# Side-chain replacements in a minibinder against a bacterial ABM domain-containing protein

## The starting interface

The starting design was a 78-residue minibinder that laid two helices against a bacterial ABM domain-containing protein.

Target sequence: MVLESALLHVKPGHEAAFETAFGQARHIIGAMRGFVSLSLSRCMERGSDYLLLVQWQTLEDHTIGFRQSAEYQRWRALLHHFYDPMPEVLHHTTVLEHV

Starting binder sequence: MPSRREMRRILRRMIRRVTRMFHRVDRRFDRVLARLAQAGGGQEEAELQAEFARLAQEEEELWERLQALSAEKHRYSN

This is the structural model for those sequences.
């Protein structure tokens, strides 16, 4: 299991449109091989920033399977124009989980 | 040698530049996809598929550059 993270810098004033577009886009990524779950959280301190967390079965499910798919092209078309700058994307292995 | 603060400033400038290039590639993708939706096959479709492949490679290179710049900038954050 691999956790993808991205801090998304949405252009100020475009938050509602971004959230609507993400609502549509989530079904694209949610149908991909190796997708487990996601959350999108709006930063309370910086209201145009969002934290995207995506759980994948493997790193390659994200970096190859999704990134090189036709479905990724629909994802980028819906979402990338909202970002300034483009985000850094990191991958993590979970060390501790406490419920 | 530039100071840590100067290095962060330089790297932020480079990240903004790469972001603009990324958005330009994305707009080119959108135009190619729109034309593919109208193509009837044959030579035009083949040419558009080749352009799409070139754009995909360019986007991947810009993406890798962006990740590297972000990682480098983080090294100067303290």
């Amino acid at each position: 299991m691999v956790l993808e993270s991205a801090l998304l810098h949405v252009k100020p004033g475009h938050e509602a449109a971004f959230e609507t577009a993400f609502g549509q886009a989530r079904h694209i990524i949610g149908a991909m091989r190796g997708f487990v779950s996601l959350s999108l959280s709006r930063c309370m301190e910086r209201g145009s920033d969002y934290l995207l967390l995506v759980q994948w079965q493997t790193l390659e499910d994200h970096t190859i399977g999704f990134r090189q798919s036709a479905e990724y092209q629909r994802w980028r078309a819906l979402l990338h124009h909202f970002y300034d700058p483009m985000p850094e994307v990191l991958h993590h292995t979970t060390v501790l989980e406490h419920v | 040698m530039p100071s840590r603060r100067e290095m962060r400033r330089i790297l932020r400038r480079m990240i903004r530049r790469v972001t603009r290039m990324f958005h330009r590639v994305d707009r080119r993708f959108d135009r190619v996809l729109a034309r593919l939706a109208q193509a009837g096959g044959g030579q035009e479709e083949a040419e558009l598929q080749a352009e799409f492949a070139r754009l995909a490679q360019e986007e991947e290179e810009l993406w890798e550059r962006l990740q590297a710049l972000s990682a480098e900038k983080h090294r100067y954050s303290n």

On binder helix 1, I15, T19, F22 and H23 met the target between H80 and M86, while D26, F29 and D30 gathered around target R76. On helix 2, F52 and E60 touched target Q73 and R67, respectively, and W63, L66, Q67 and S70 lined the target loop from M86 to V89. All structures and binding changes described here were computational predictions, not experimental observations. Each design was compared with the best one preceding it, termed the parent sequence.

## The target loop and its flanking helices

The first design replaced S with Y at position 70 and H with R at position 74. Binder S70 had rested against target E88, while H74 had no stable contact. Computed binding went up sharply, and this design became the parent sequence. Y70 packed against target P87 and E88 and hydrogen-bonded to the M86 backbone, while R74 formed a salt bridge with target E88. Wider loop coverage and charge pairing may both have contributed.

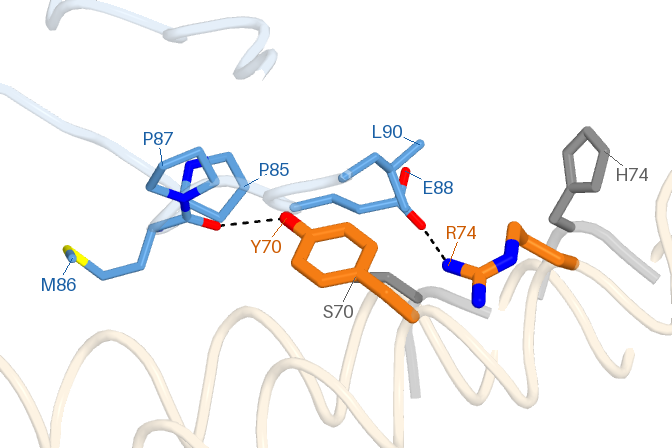
S to Y at position 70 and H to R at position 74 near target M86, P87 and E88, with old side chains gray, new ones orange and target residues blue. Dashes in these pictures mark polar contacts in a single prediction; a bond that most other predictions lack is treated as absent in the text.

Next came L to I at position 33 and L to F at position 66, where the leucines had grazed target R76 and packed against target M86, respectively. The design was far inferior by the score. I33 made no lasting contact, and although F66 still met target M86, binder Q67 lost its backbone hydrogen bonds to the loop. The bulkier ring may have disturbed its neighbor's fit.

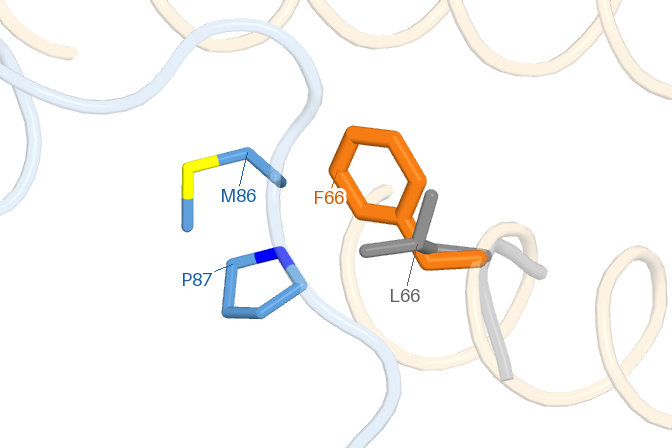
L to F at position 66, beside target M86 and P87.

F to Q at position 22 was paired with E to W at position 60. F22 had contacted target H80 and M86, and E60 had formed a salt bridge with target R67. Computed binding was essentially unchanged, and the parent sequence was kept. Q22 retained only target M86 and W60 found no steady partner, suggesting that neither the original ring nor the salt bridge was essential.

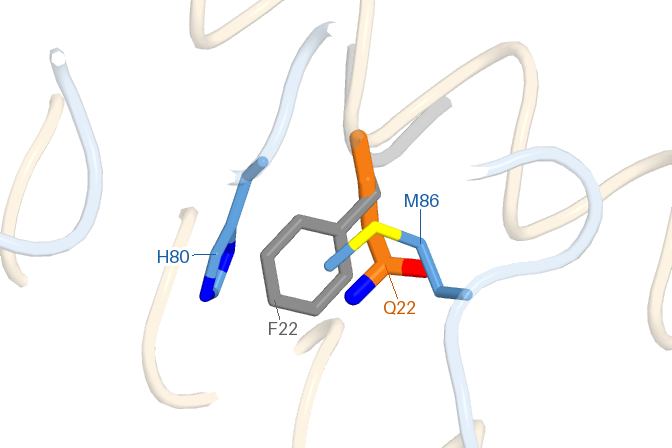
F to Q at position 22, with target H80 and M86.

Another design carried Q to M at position 67 and Y to K at position 70. Q67 had hydrogen-bonded to the target backbone at P87 and V89, and Y70 at M86. Computed binding went down steeply. No reliable pose emerged, possibly because methionine cannot reproduce the amide's hydrogen bonds and lysine lacks a flat packing surface.

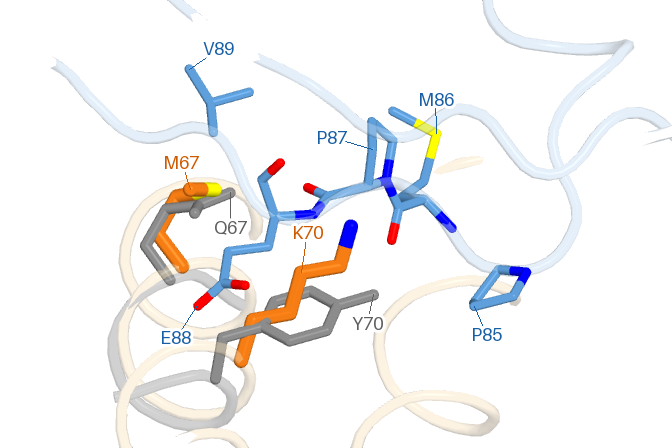
Q to M at position 67 and Y to K at position 70, overlaid on the parent pose along target P85 to V89.

F to P at position 22 and E to D at position 60 altered the ring lying against target H80 and M86 and the acid paired with target R67. This design was markedly inferior by the score. D60 kept the salt bridge, but P22 lost contact and binder H23 lost its bond to target Y83. New contacts from binder E59 to target R76 and binder W63 to target M86 did not compensate. Since glutamine had been tolerated at position 22, helix distortion by proline was the likely cause.

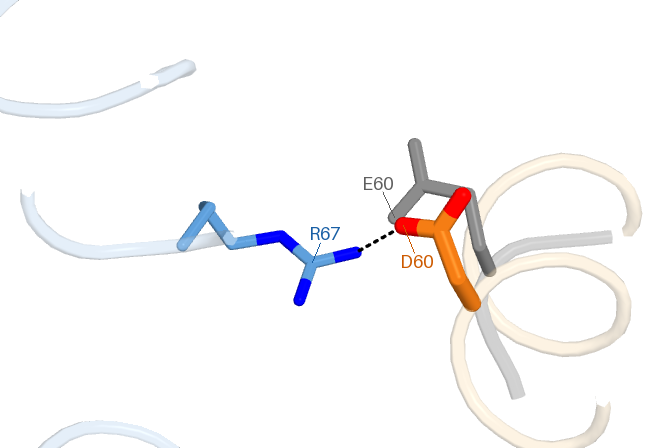
E to D at position 60, facing target R67.

T to Y at position 19 accompanied D to T at position 26. T19 had packed against target P85 and M86, bonding to the latter's backbone, and D26 had formed a salt bridge with target R76. Computed binding went down greatly. The binder could not be placed with confidence; tyrosine may have been too large for the threonine site, although the lost charge could also have mattered.

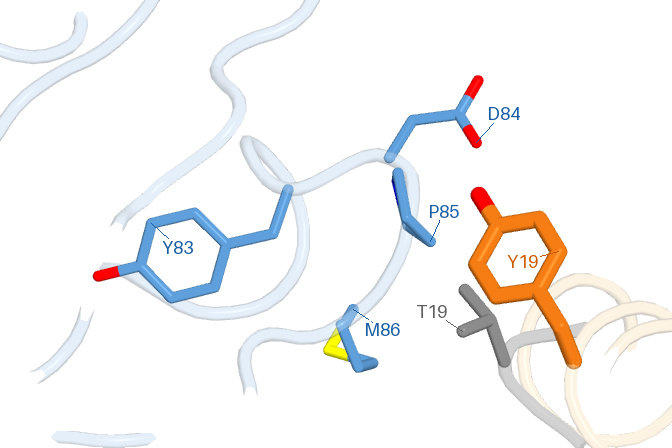
T to Y at position 19, beside target Y83 to M86.

D to Q at position 26 and Y to L at position 70 changed the partners of target R76 and of target M86 to E88, respectively. The result was far inferior by the score. Its pose was uncertain, perhaps because both an acid and the tyrosine's hydrogen-bonding ring were gone.

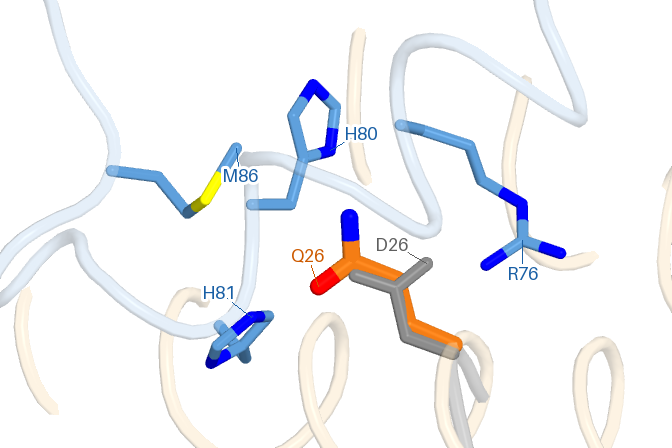
D to Q at position 26, overlaid on the parent pose near target R76 and H80.

Q to R at position 67 and Y to H at position 70 replaced residues bonded to the target backbone at M86, P87 and V89. Computed binding went down substantially. No dependable pose was obtained; arginine was plausibly too long, and histidine too short, to preserve those bonds.

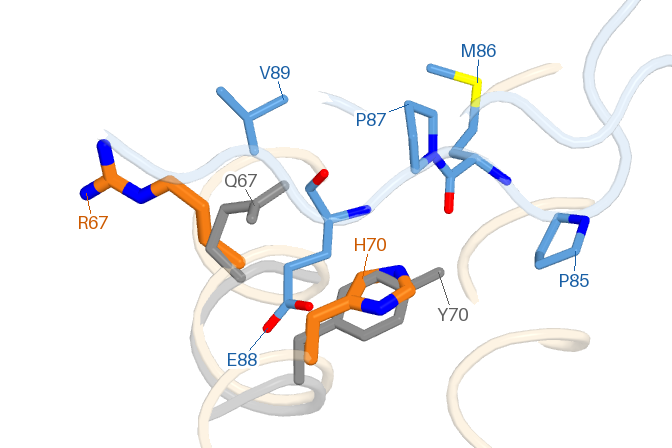
Q to R at position 67 and Y to H at position 70, overlaid on the parent pose along target P85 to V89.

## Around target Q73, R76 and E88

D to S at position 26 was combined with F to Y at position 52. D26 had paired with target R76, and F52 had leaned on target Q73. The design was about equal by the score and was not carried forward. S26 still touched target R76 and gained a backbone hydrogen bond with it, while Y52 kept the target Q73 contact. This salt bridge thus appeared dispensable, perhaps because binder D30 also paired with that arginine.

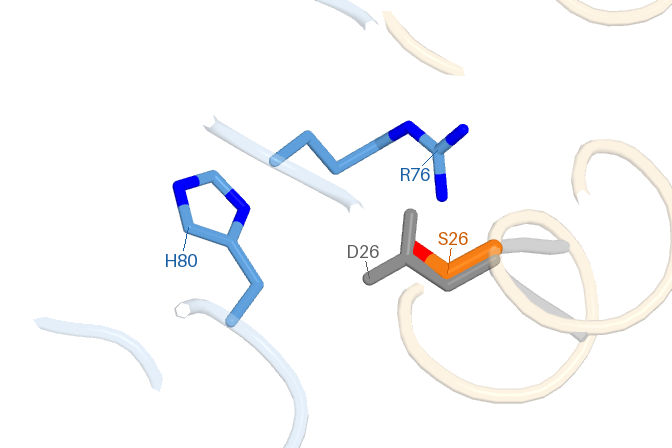
D to S at position 26, with target R76 and H80.

E to W at position 60 and R to N at position 74 replaced the salt-bridge partners of target R67 and E88, respectively. Computed binding went down sharply. W60 lay against target R67, and N74 hydrogen-bonded to target E88. Because W60 had been tolerated in another pairing, loss of the positive charge at position 74 was the likelier cause.

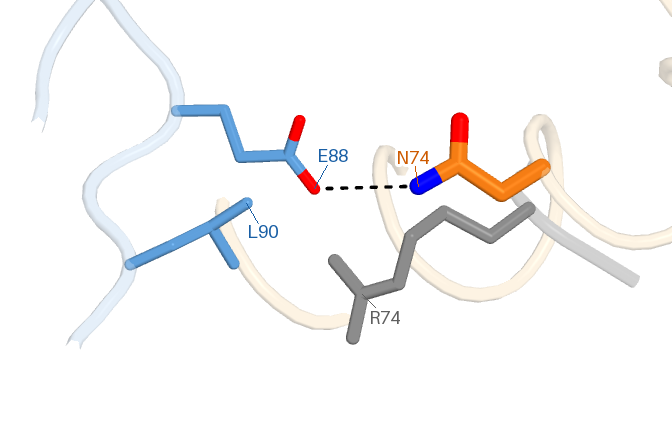
R to N at position 74, near target E88 and L90.

The next design introduced F to M at positions 22 and 29. In the parent sequence, F22 had touched target H80 and M86, and F29 target Q73 and R76. The design was superior by the score and became the parent sequence. M22 contacted only target M86, and M29 only target R76. These contacts did not explain the gain, although flexible methionine may have fitted more easily than a rigid ring at either site.

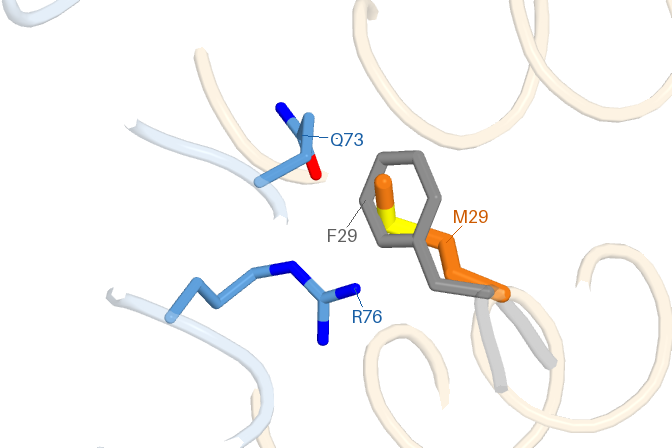
F to M at position 29, beside target Q73 and R76.

## Along the target backbone from Y83 to V89

T to K at position 19 was tested with F to L at position 52. T19 had bonded to the target M86 backbone, and F52 had touched target Q73. Computed binding went down by a wide margin. No trustworthy pose resulted; lysine probably could not mimic the short threonine, though the leucine's effect was not separable.

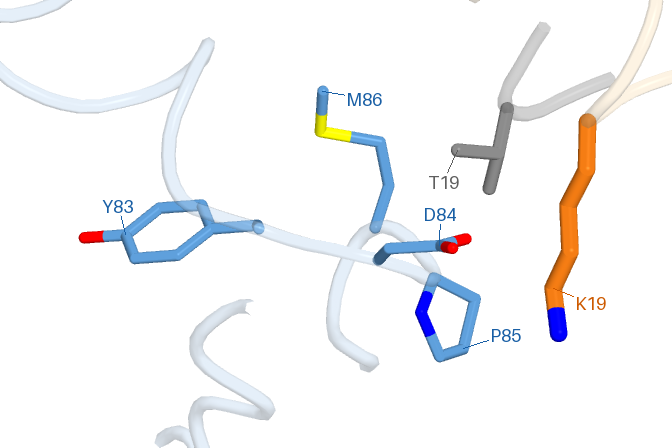
T to K at position 19, with target Y83 to M86.

T to K at position 19 was then paired with Y to E at position 70. Both original residues had hydrogen-bonded to the target M86 backbone. The design was greatly inferior by the score. Its placement was unresolved; both bonds may have been lost, and glutamate may have been repelled by target E88.

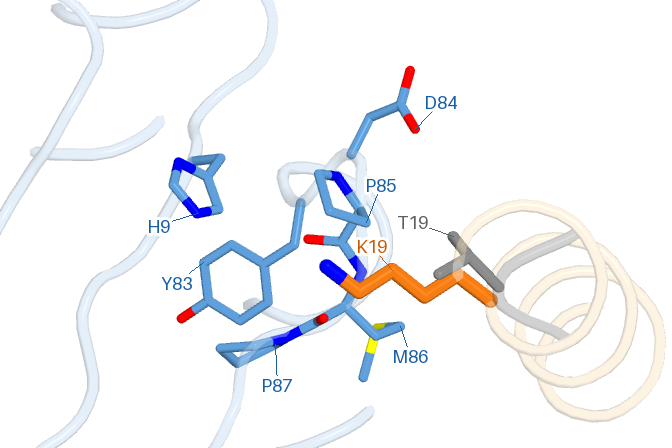
T to K at position 19, overlaid on the parent pose near target Y83 to P87.

A to E at position 37, a site without steady target contact, accompanied Q to R at position 67, where glutamine had bonded to target P87 and V89. Computed binding went down markedly. The pose was again uncertain, this time with Y70 intact, which pointed toward the loss of Q67.

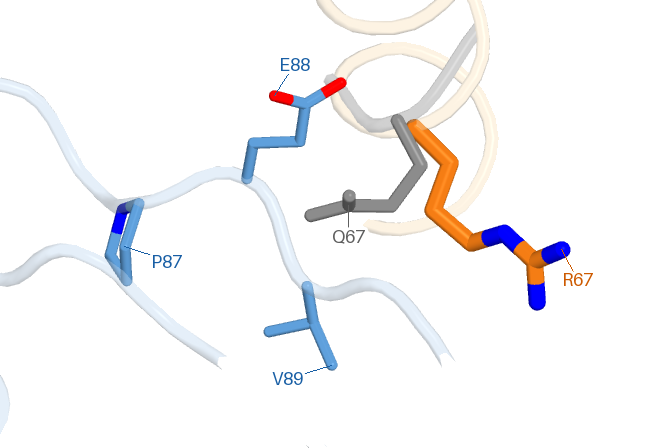
Q to R at position 67, overlaid on the parent pose beside target P87 to V89.

D to Q at position 26 and Q to V at position 67 changed the residues engaging target R76 and the target backbone at P87 and V89. By the score, this design was far inferior. No clear binding mode was predicted, consistent with the valine side chain's inability to form hydrogen bonds, though Q26 may have contributed.

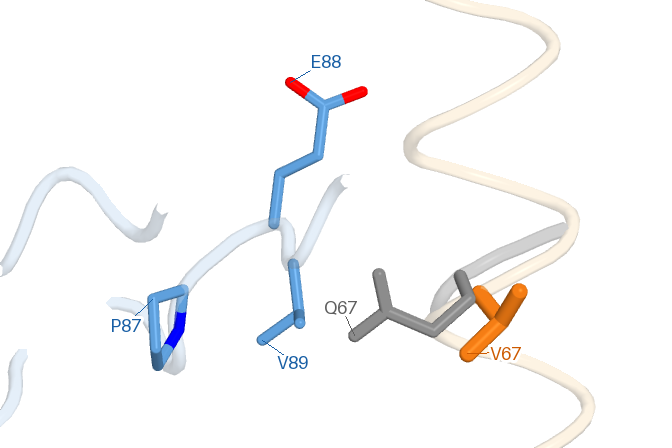
Q to V at position 67, overlaid on the parent pose near target P87 to V89.

Q to A at position 43 was combined with Q to G at position 67. Only Q67 had consistently touched the target, at P87 and V89. Computed binding went down steeply. The binder was not reliably positioned, probably because glycine removed the amide and may also have loosened the helix.

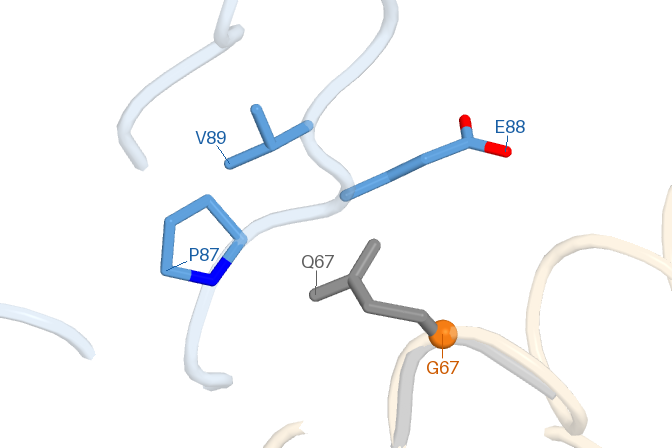
Q to G at position 67, overlaid on the parent pose with target P87 to V89.

T to N at position 19 and Y to S at position 70 replaced the side chains bonded to the target M86 backbone. The design was much inferior by the score. N19 kept that bond and added one to target D84, but S70 reached only target E88. Binder I15 and R16 lost their contacts with target P85 and D84, respectively. Reduced loop coverage apparently outweighed the gains, which included a bond from binder D26 to target H80.

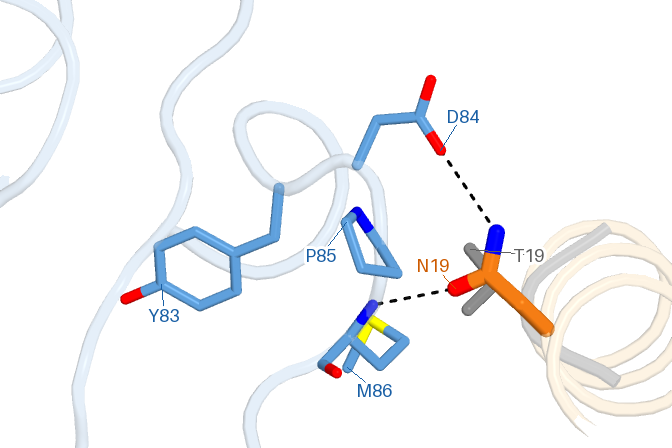
T to N at position 19, beside target D84, P85 and M86.

H to Q at position 23 was paired with W to L at position 63. H23 had bonded to the target Y83 backbone, and W63 had spanned target R67 and V89. Computed binding went down greatly. Q23 preserved the bond, whereas L63 no longer reached target V89, implicating the loss of the large indole ring.

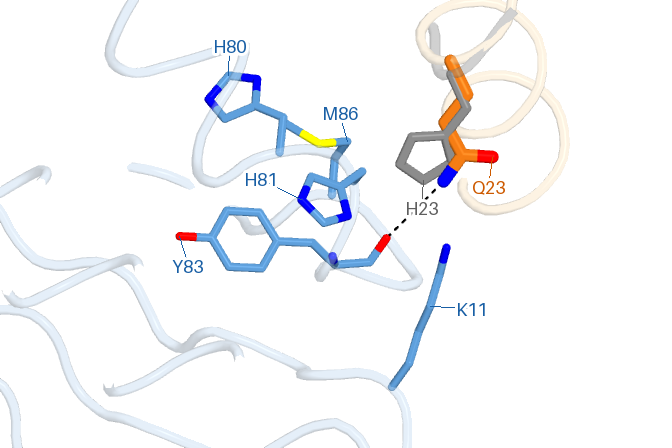
H to Q at position 23, near target H80, H81 and Y83.

## The complete interface

The best design carried S to Y at position 70, H to R at position 74, and F to M at positions 22 and 29. It was far superior to the starting design by the score, and its interface was predicted with confidence.

Final binder sequence: MPSRREMRRILRRMIRRVTRMMHRVDRRMDRVLARLAQAGGGQEEAELQAEFARLAQEEEELWERLQALYAEKRRYSN

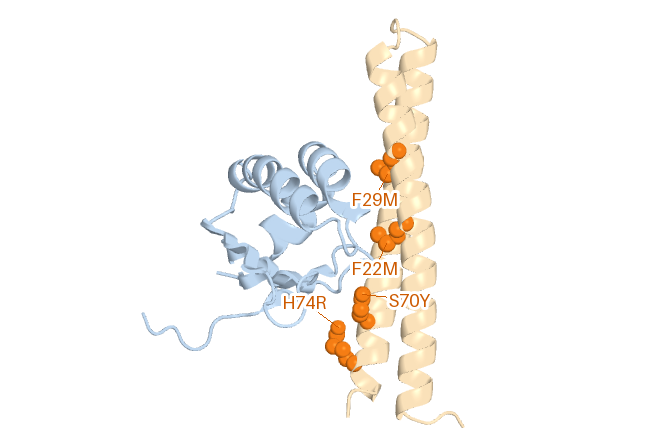
The final complex, with the target pale blue, the binder pale orange and side chains differing from the start as orange spheres.

The predictions favored a binder that followed the target loop from Y83 to V89, hydrogen-bonding to its backbone through a small hydroxyl at binder position 19, a polar group at 23, an amide at 67 and tyrosine at 70. They also favored a large aromatic at 63 reaching target V89, leucine at 66 against target M86, and a positive charge at 74 opposite target E88. Methionines were preferred as a pair at 22 and 29, whereas the acids at 26 and 60 appeared replaceable in some combinations.

Because replacements came in pairs, these individual roles remained inferences. The predictions disfavored designs with proline at binder position 22, added bulk at 66, a smaller residue at 63 or a neutral one at 74, as well as every tested design that replaced binder T19, Q67 or Y70.